Client: The target is a DUF6966 domain-containing protein from Bacteroidales: MEKEIRKILLEIIELLEIVGEYNWTTTLKRLYADNVSPQKDWLRKIKSLFGGMGSFTDLVLMRNGIFCIDENNKLDQLRDRLYNRMAQSFVELNNSEKSQ

The starting minibinder is: LQELIQKEKDLEDILNKVKPSAREVDRQIQAAKDSDPKRAAELQKIFDVLFAIIMTLLGQVNPTRRARYARDDEENGLANE

Predicted complex (target, then binder):
Amino acid sequence: MEKEIRKILLEIIELLEIVGEYNWTTTLKRLYADNVSPQKDWLRKIKSLFGGMGSFTDLVLMRNGIFCIDENNKLDQLRDRLYNRMAQSFVELNNSEKSQ
Amino acid sequence: LQELIQKEKDLEDILNKVKPSAREVDRQIQAAKDSDPKRAAELQKIFDVLFAIIMTLLGQVNPTRRARYARDDEENGLANE
């Protein structure tokens, strides 16, 4: 589960670097490299990307003032995959804690 | 939640029909900008209309997507996490 989330984070980082979007790459790289946080705290950090207005959810890729059509489609897919895998892991951890 | 998923999908379907036209017009502008600047300027007018349509659609997609993630959090029991 965590390996899949890290794979998705890396794919997003690579996409953002291709289009020259650097505002979010530092944050995403810290999440990708974080292997010391407790897993639930790590998932909370990832979940914070999906906040309200101005969050990572609002990111639209624009190269030289033009809308990056294919890259935004890929970002939408990766962002949705990231949320779903993070939420699934979070729910599994919560359920495991209740069973104890 | 299903209404938000359907609205987002409907908006994205429209975007996917408009985006290729905007991409092609931009390609033609770039190909003509040095050799035929009058044609590039006319194409720019077409692109500006297509871009305005895309930006209007994105102004609806983004709030819809934010609302969907918030509803997903509620349904997954994660609203307070």
């Amino acid at each position: 589960m965590e390996k899949e989330i890290r794979k998705i984070l890396l794919e997003i980082i690579e996409l953002l670097e291709i289009v020259g979007e650097y505002n979010w790459t530092t944050t995403l790289k810290r999440l990708y490299a974080d292997n010391v946080s407790p897993q639930k705290d790590w998932l909370r950090k990832i979940k914070s990307l999906f906040g309200g207005m101005g969050s990572f959810t609002d990111l639209v890729l624009m190269r030289n003032g033009i809308f990056c059509i294919d890259e935004n489609n890929k970002l939408d897919q990766l962002r949705d995959r990231l949320y779903n895998r993070m939420a699934q892991s979070f729910v599994e951890l919560n359920n495991s804690e209740k069973s104890q | 939640l299903q209404e938000l998923i359907q609205k987002e999908k409907d908006l994205e379907d429209i975007l996917n029909k408009v985006k290729p036209s905007a991409r092609e017009v931009d390609r033609q502008i770039q190909a003509a900008k040095d050799s035929d600047p009058k044609r590039a300027a006319e194409l720019q007018k077409i692109f500006d209309v297509l871009f305005a349509i895309i930006m209007t659609l994105l102004g609806q997609v983004n709030p819809t997507r934010r609302a969907r993630y918030a509803r997903d959090d509620e349904e997954n029991g994660l609203a307070n996490e």

All structures and effects here are computed predictions, judged at the interface rather than measured.

Does the first candidate, Tyr69Ile, make the binder stick better?

Consultant: No, predicted binding gets worse. Tyr69, in the binder's second helix, rests against target Phe50, Thr57 and Tyr83. With isoleucine, the binder cannot be placed reliably, which suggests that a short, branched side chain cannot replace the broad ring. The starting design remains the template, the best so far and the base for the next swap.

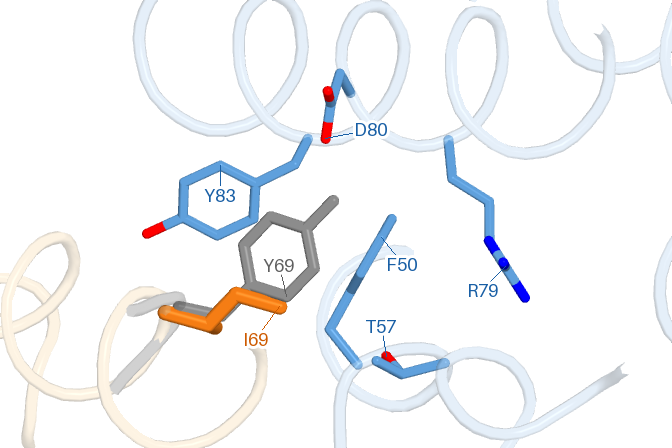
Tyr69Ile is shown near target Phe50, Thr57 and Tyr83, with the old side chain gray, the new one orange and target residues blue. These views use one predicted model apiece and draw its polar contacts as dashes; some don't hold up in repeat predictions, and the text doesn't count them.

Client: If the binder carried Asp73Gln + Leu78Gly, would binding get stronger?

Consultant: No, it is predicted to weaken. Binder Asp73, in the second helix, forms a salt bridge with target Lys47 and both hydrogen-bonds to and touches target Tyr83. Binder Leu78, in the following loop, covers target Ala87 and Phe90. This candidate has no trustworthy bound arrangement; the lost charge, the lost nonpolar bulk or both could be responsible.

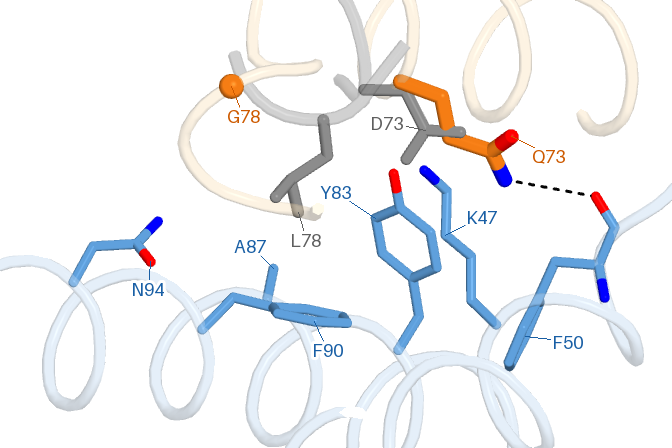
Asp73Gln + Leu78Gly is shown with target Lys47, Tyr83, Ala87 and Phe90.

Client: Would Asp73Glu compromise the binder's hold?

Consultant: Yes, the modelled hold loosens. Glutamate keeps the charge, yet the binder's placement becomes uncertain. Its extra methylene may spoil the spacing that lets aspartate engage target Lys47 and Tyr83 together, so length seems to matter here.

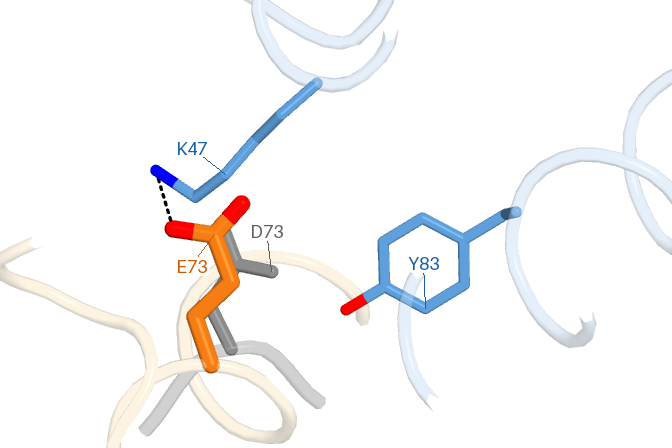
Asp73Glu is shown beside target Lys47 and Tyr83.

Client: Is Lys19Tyr + Arg23Met an upgrade over the template?

Consultant: No, it is a predicted sideways move. Both original first-helix residues touch target Ile69, the lysine also hydrogen-bonding to target Asn73 and the arginine pairing with target Asp70. The tyrosine instead bonds to the target backbone at Gly65 and Phe67, while the methionine finds no lasting partner. Target Phe67 gains binder Leu15 but loses binder Ile54 and Leu58. Gains and losses may cancel, and the template stays.

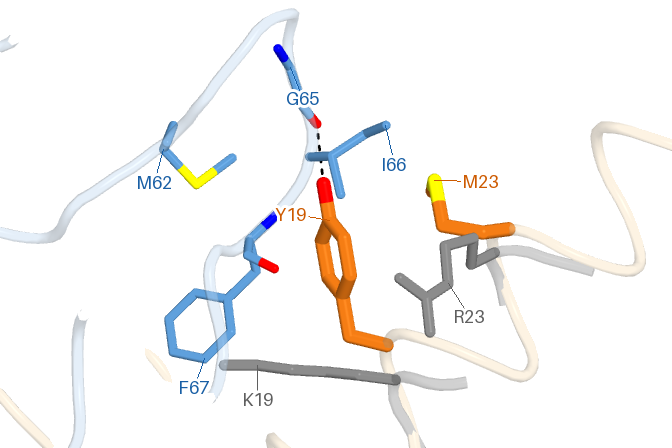
Lys19Tyr + Arg23Met is shown near target Gly65, Ile66 and Phe67, with the old binder laid onto the new pose.

Client: Will Asp26Gly + Asp73Tyr let the binder engage more strongly?

Consultant: No, far less strongly in the prediction, with no dependable docking. Binder Asp26, in the first helix, has no steady contact to lose, though glycine can destabilise a helix. The tyrosine removes the charge facing target Lys47 and adds bulk beside target Tyr83. That fits the sensitivity of binder position 73, but either swap could contribute.

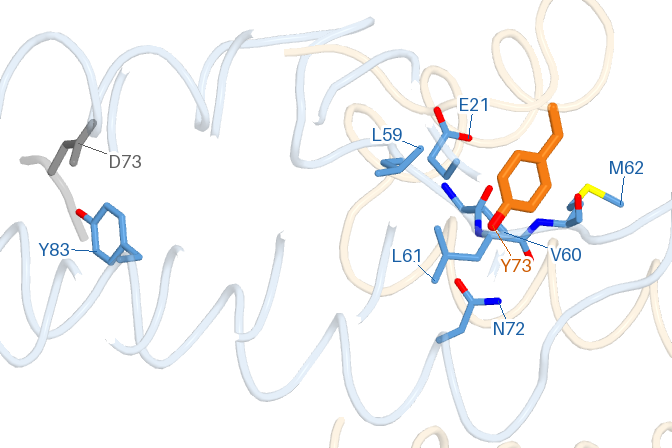
Asp73Tyr is shown with the candidate laid onto the earlier pose, and the target residues drawn include Val60, Met62 and Tyr83.

Client: How does Glu12Pro + Leu78Ser alter recognition of the target?

Consultant: Predicted recognition worsens sharply, and no convincing complex emerges. Binder Glu12 has no regular partner, but proline could disrupt the first helix. Serine is small and polar, a poor match for target Ala87 and Phe90, where the leucine sits. The two effects cannot be separated.

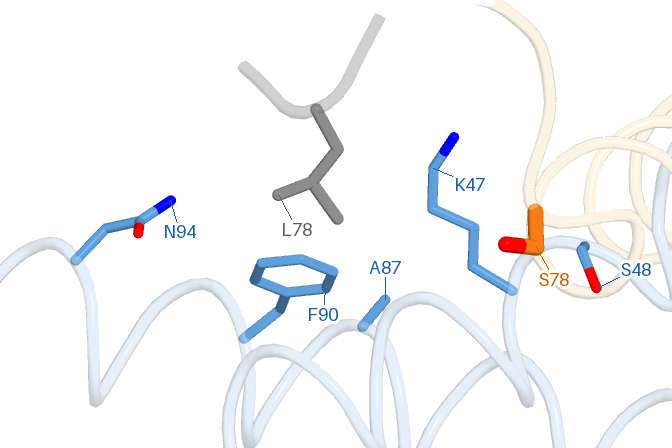
Leu78Ser is shown near target Lys47, Ala87 and Phe90, with the candidate laid onto the earlier pose.

Client: Does Thr56Val make the binder stick better?

Consultant: No, computed binding stays roughly where it is. Neither residue at this second-helix position keeps contact with the target, which probably explains why trading a hydroxyl for a methyl matters little. The swap is not kept.

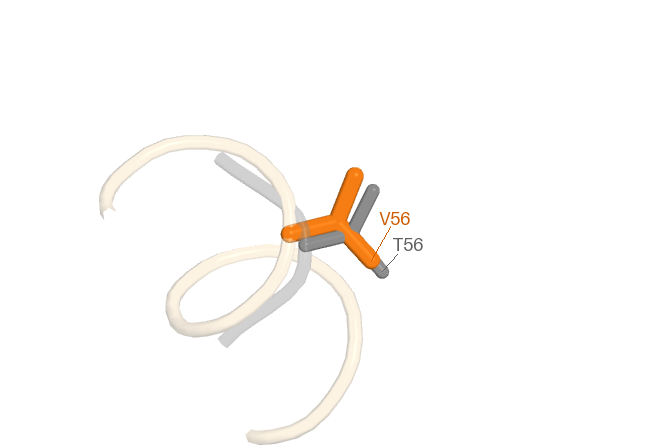
Thr56Val is shown with no target residue close enough to draw.

Client: With Leu58Gly + Arg65Val, would binding get stronger?

Consultant: No, it is expected to weaken. In the binder's second helix, Leu58 leans on target Phe67, while Arg65 touches target Thr57 and forms a salt bridge with target Asp76. Glycine removes a side chain and valine cannot pair with an acid. Either might hurt, but the placement is too uncertain to assign new contacts.

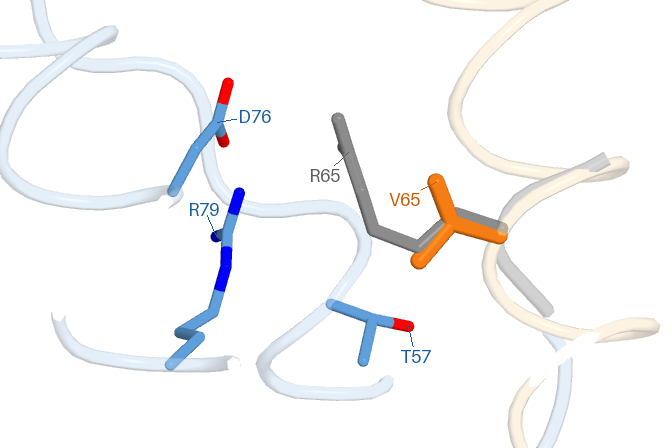
Arg65Val is shown with target Thr57, Asp76 and Arg79.

Client: Would Asp72Met compromise the hold?

Consultant: Unlikely; the predicted hold tightens greatly. Binder Asp72, in the second helix, already touches target Tyr83. Methionine keeps that contact and adds a backbone hydrogen bond to the same residue. A flexible, nonpolar side chain plausibly suits the ring better than a carboxylate, which is costly to take out of water.

Elsewhere, binder Pro20 meets target Ile69, binder Asn62 meets target Asp58, and binder Arg65 bonds to the backbone of target Thr57, although links to target Met62, Asp70 and Asn73 drop away. This candidate becomes the template.

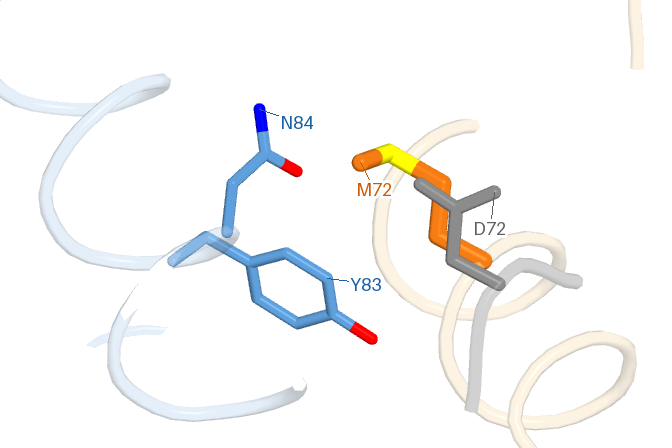
Asp72Met is shown beside target Tyr83 and Asn84.

Client: Is Glu12Lys + Lys19Gly an upgrade over that template?

Consultant: Yes, a large predicted upgrade. In the template, binder Glu12 lies near the like charge of target Asp76; lysine makes a salt bridge there instead. Binder Lys19 lies against target Phe67 and Ile69, whereas glycine only grazes the latter. Binder Leu15 now reaches target Phe67, and binder Asn16 and Asn62 hydrogen-bond to target Asn73 and the Asp58 backbone, respectively. The charge reversal is an appealing explanation, but neither swap appears alone. Both join Asp72Met in the template.

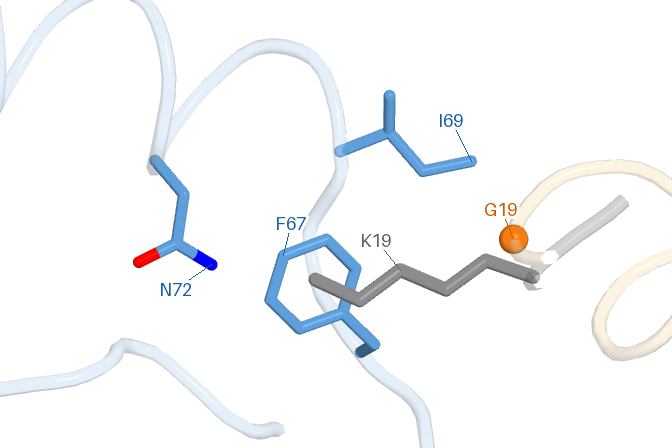
Lys19Gly is shown with target Phe67, Ile69 and Asn72.

Client: Will Arg65Gln + Arg68Gln let the binder engage more strongly?

Consultant: No, less strongly, as modelled. These second-helix arginines form salt bridges with target Asp76 and Asp80, respectively. Binder Gln65 manages only a hydrogen bond to target Asp76, letting go of target Thr57, and binder Gln68 has no stable partner. This acidic stretch appears to prefer long, positive side chains, so the template keeps both.

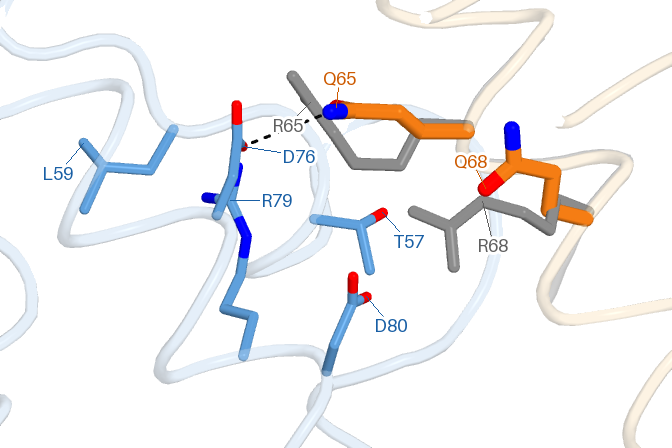
Arg65Gln + Arg68Gln is shown with target Thr57, Asp76, Arg79 and Asp80.

Client: How does Arg65Val + Asp73Leu alter recognition?

Consultant: It becomes far worse in the prediction, leaving no credible binding position. Nonpolar side chains cannot reproduce the salt bridges from binder Arg65 to target Asp76 and from binder Asp73 to target Lys47. Losing both probably explains the drop, though each one's share is unknown.

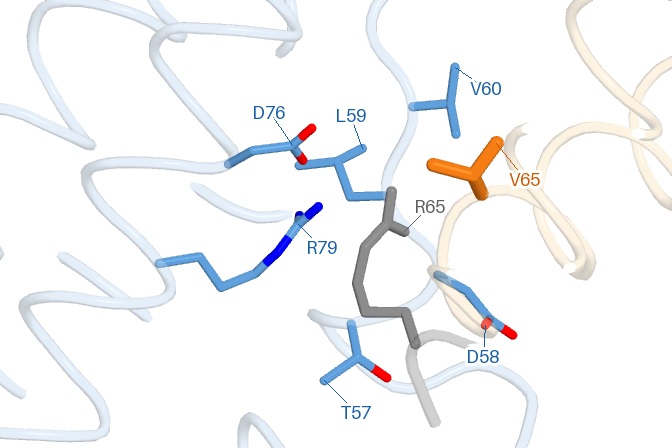
Arg65Val is shown near target Thr57, Asp76 and Arg79, with the candidate laid onto the earlier pose.

Client: Does Asp26Trp + Asn62Tyr make the binder stick better?

Consultant: No, predicted binding gets worse. Binder Asp26 touches target Ile66 in this template, and tryptophan does likewise. In the second helix, tyrosine keeps the asparagine's contact with target Asp58 and reaches target Val60, but loses the backbone hydrogen bond. Binder Asn16 also releases target Asn73, and binder Ile54 and Leu58 leave target Phe67. One or both large rings may nudge the helices out of position.

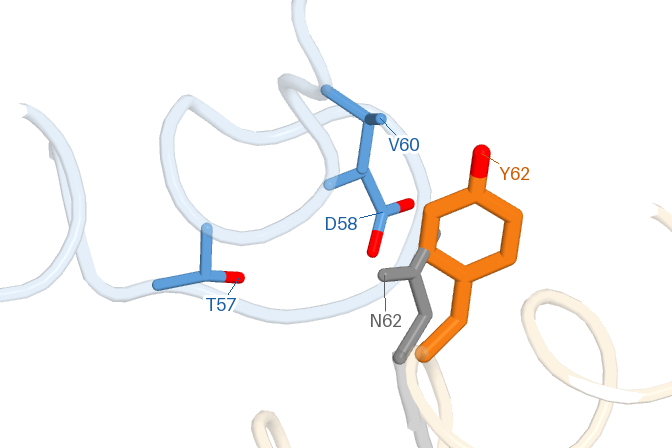
Asn62Tyr is shown with target Thr57, Asp58 and Val60.

Client: If the binder carried Leu58Ile, would binding strengthen?

Consultant: No, it is predicted to stay about the same. Both isomers nestle against target Val60 and Phe67, so this nonpolar patch seems indifferent to where the side chain branches. The template keeps leucine.

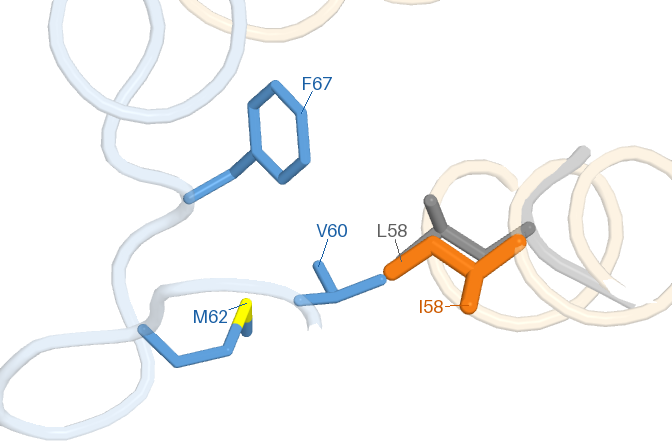
Leu58Ile is shown with target Val60, Met62 and Phe67.

Client: Would Asn62Leu compromise the hold?

Consultant: Unlikely; the computed hold is much the same. Leucine still touches target Asp58 but cannot make the asparagine's hydrogen bond to its backbone. Packing also lapses between binder Arg66 and target Asp58, and between binder Tyr69 and target Arg79. That hydrogen bond thus looks dispensable, and its loss alone is a poor explanation for the Asp26Trp + Asn62Tyr result. The template is unchanged.

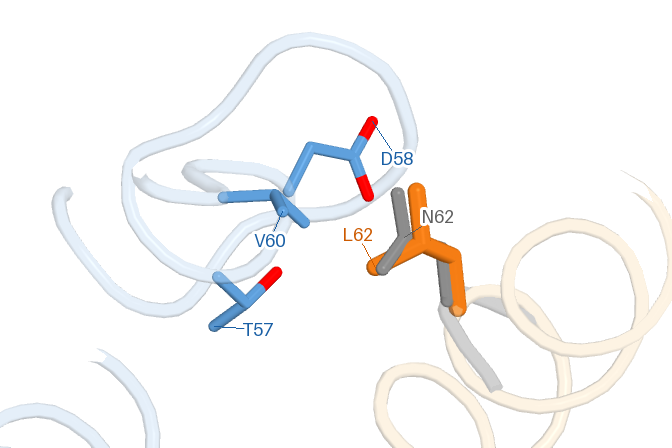
Asn62Leu is shown with target Thr57, Asp58 and Val60.

Client: Is Leu58Asn an upgrade over the template?

Consultant: No, the prediction makes it a sideways move, and leucine stays. Asparagine keeps the contact with target Val60 and gives up target Phe67. The position evidently tolerates a polar residue, hinting that the Leu58Gly + Arg65Val setback involves the arginine or glycine's flexibility, although the templates differ.

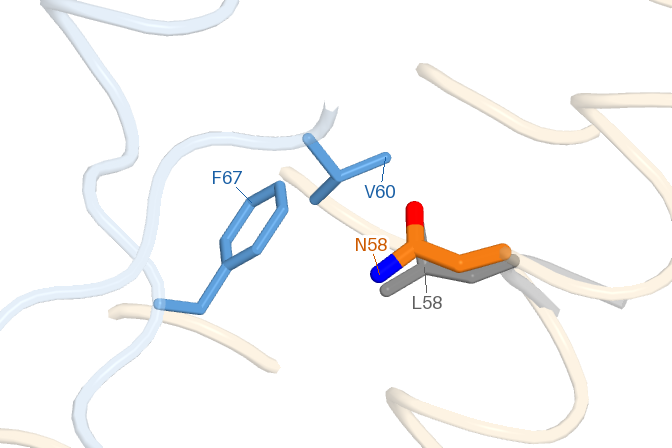
Leu58Asn is shown beside target Val60 and Phe67.

Client: Will Leu78Ile let the binder engage more strongly?

Consultant: No, about as strongly, by prediction. Isoleucine still covers target Ala87 and Phe90, and touches target Lys47 in place of the leucine's backbone hydrogen bond. Binder Glu81 gains a salt bridge with target Lys40 and a hydrogen bond to target Asn94, without net benefit. Similar nonpolar bulk appears sufficient, and the swap is not carried forward.

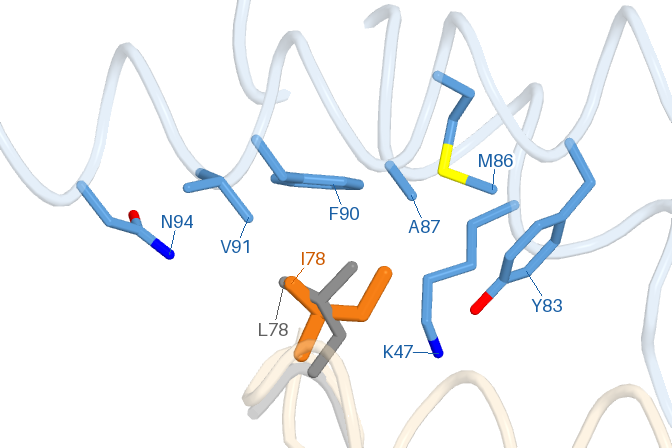
Leu78Ile is shown with target Lys47, Ala87, Phe90 and Asn94.

Client: Which design is best overall?

Consultant: The template carrying Glu12Lys + Lys19Gly + Asp72Met. Its interface is confidently modelled, and its predicted binding is far better than the starting design's.

Its sequence is: LQELIQKEKDLKDILNKVGPSAREVDRQIQAAKDSDPKRAAELQKIFDVLFAIIMTLLGQVNPTRRARYARMDEENGLANE

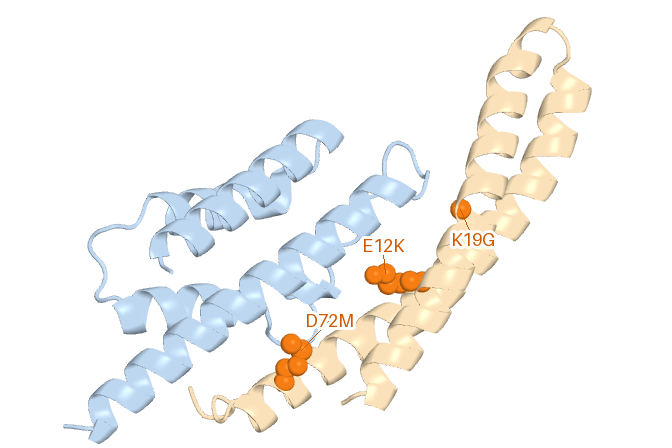
The whole final complex is shown with the target pale blue, the binder pale orange and the side chains that differ from the start as orange spheres.

Client: What does this target want from a binder?

Consultant: The predictions favor a second helix fitted closely around target Tyr83. On the binder, that means an aromatic ring at 69, nonpolar methionine rather than aspartate at 72, and short, acidic aspartate at 73 to pair with target Lys47. Binder position 78 suits leucine or isoleucine against target Ala87 and Phe90.

They also favor positive charge facing target Asp76 and Asp80, supplied by binder Lys12, Arg65 and Arg68, though that evidence comes from paired swaps, and Lys12 shares its gain with Gly19. Binder positions 56, 58 and 62 accept the single swaps tried with little predicted change.

The predictions argue against replacing binder Asp73, even with glutamate, trading its Tyr69 for a small branched residue, or neutralising its Arg65 and Arg68. More tentatively, they disfavor shrinking binder Leu78, adding large rings at 26 and 62 together, and putting proline or glycine into the helices, although Gly19 shows that such a cost can depend on the site.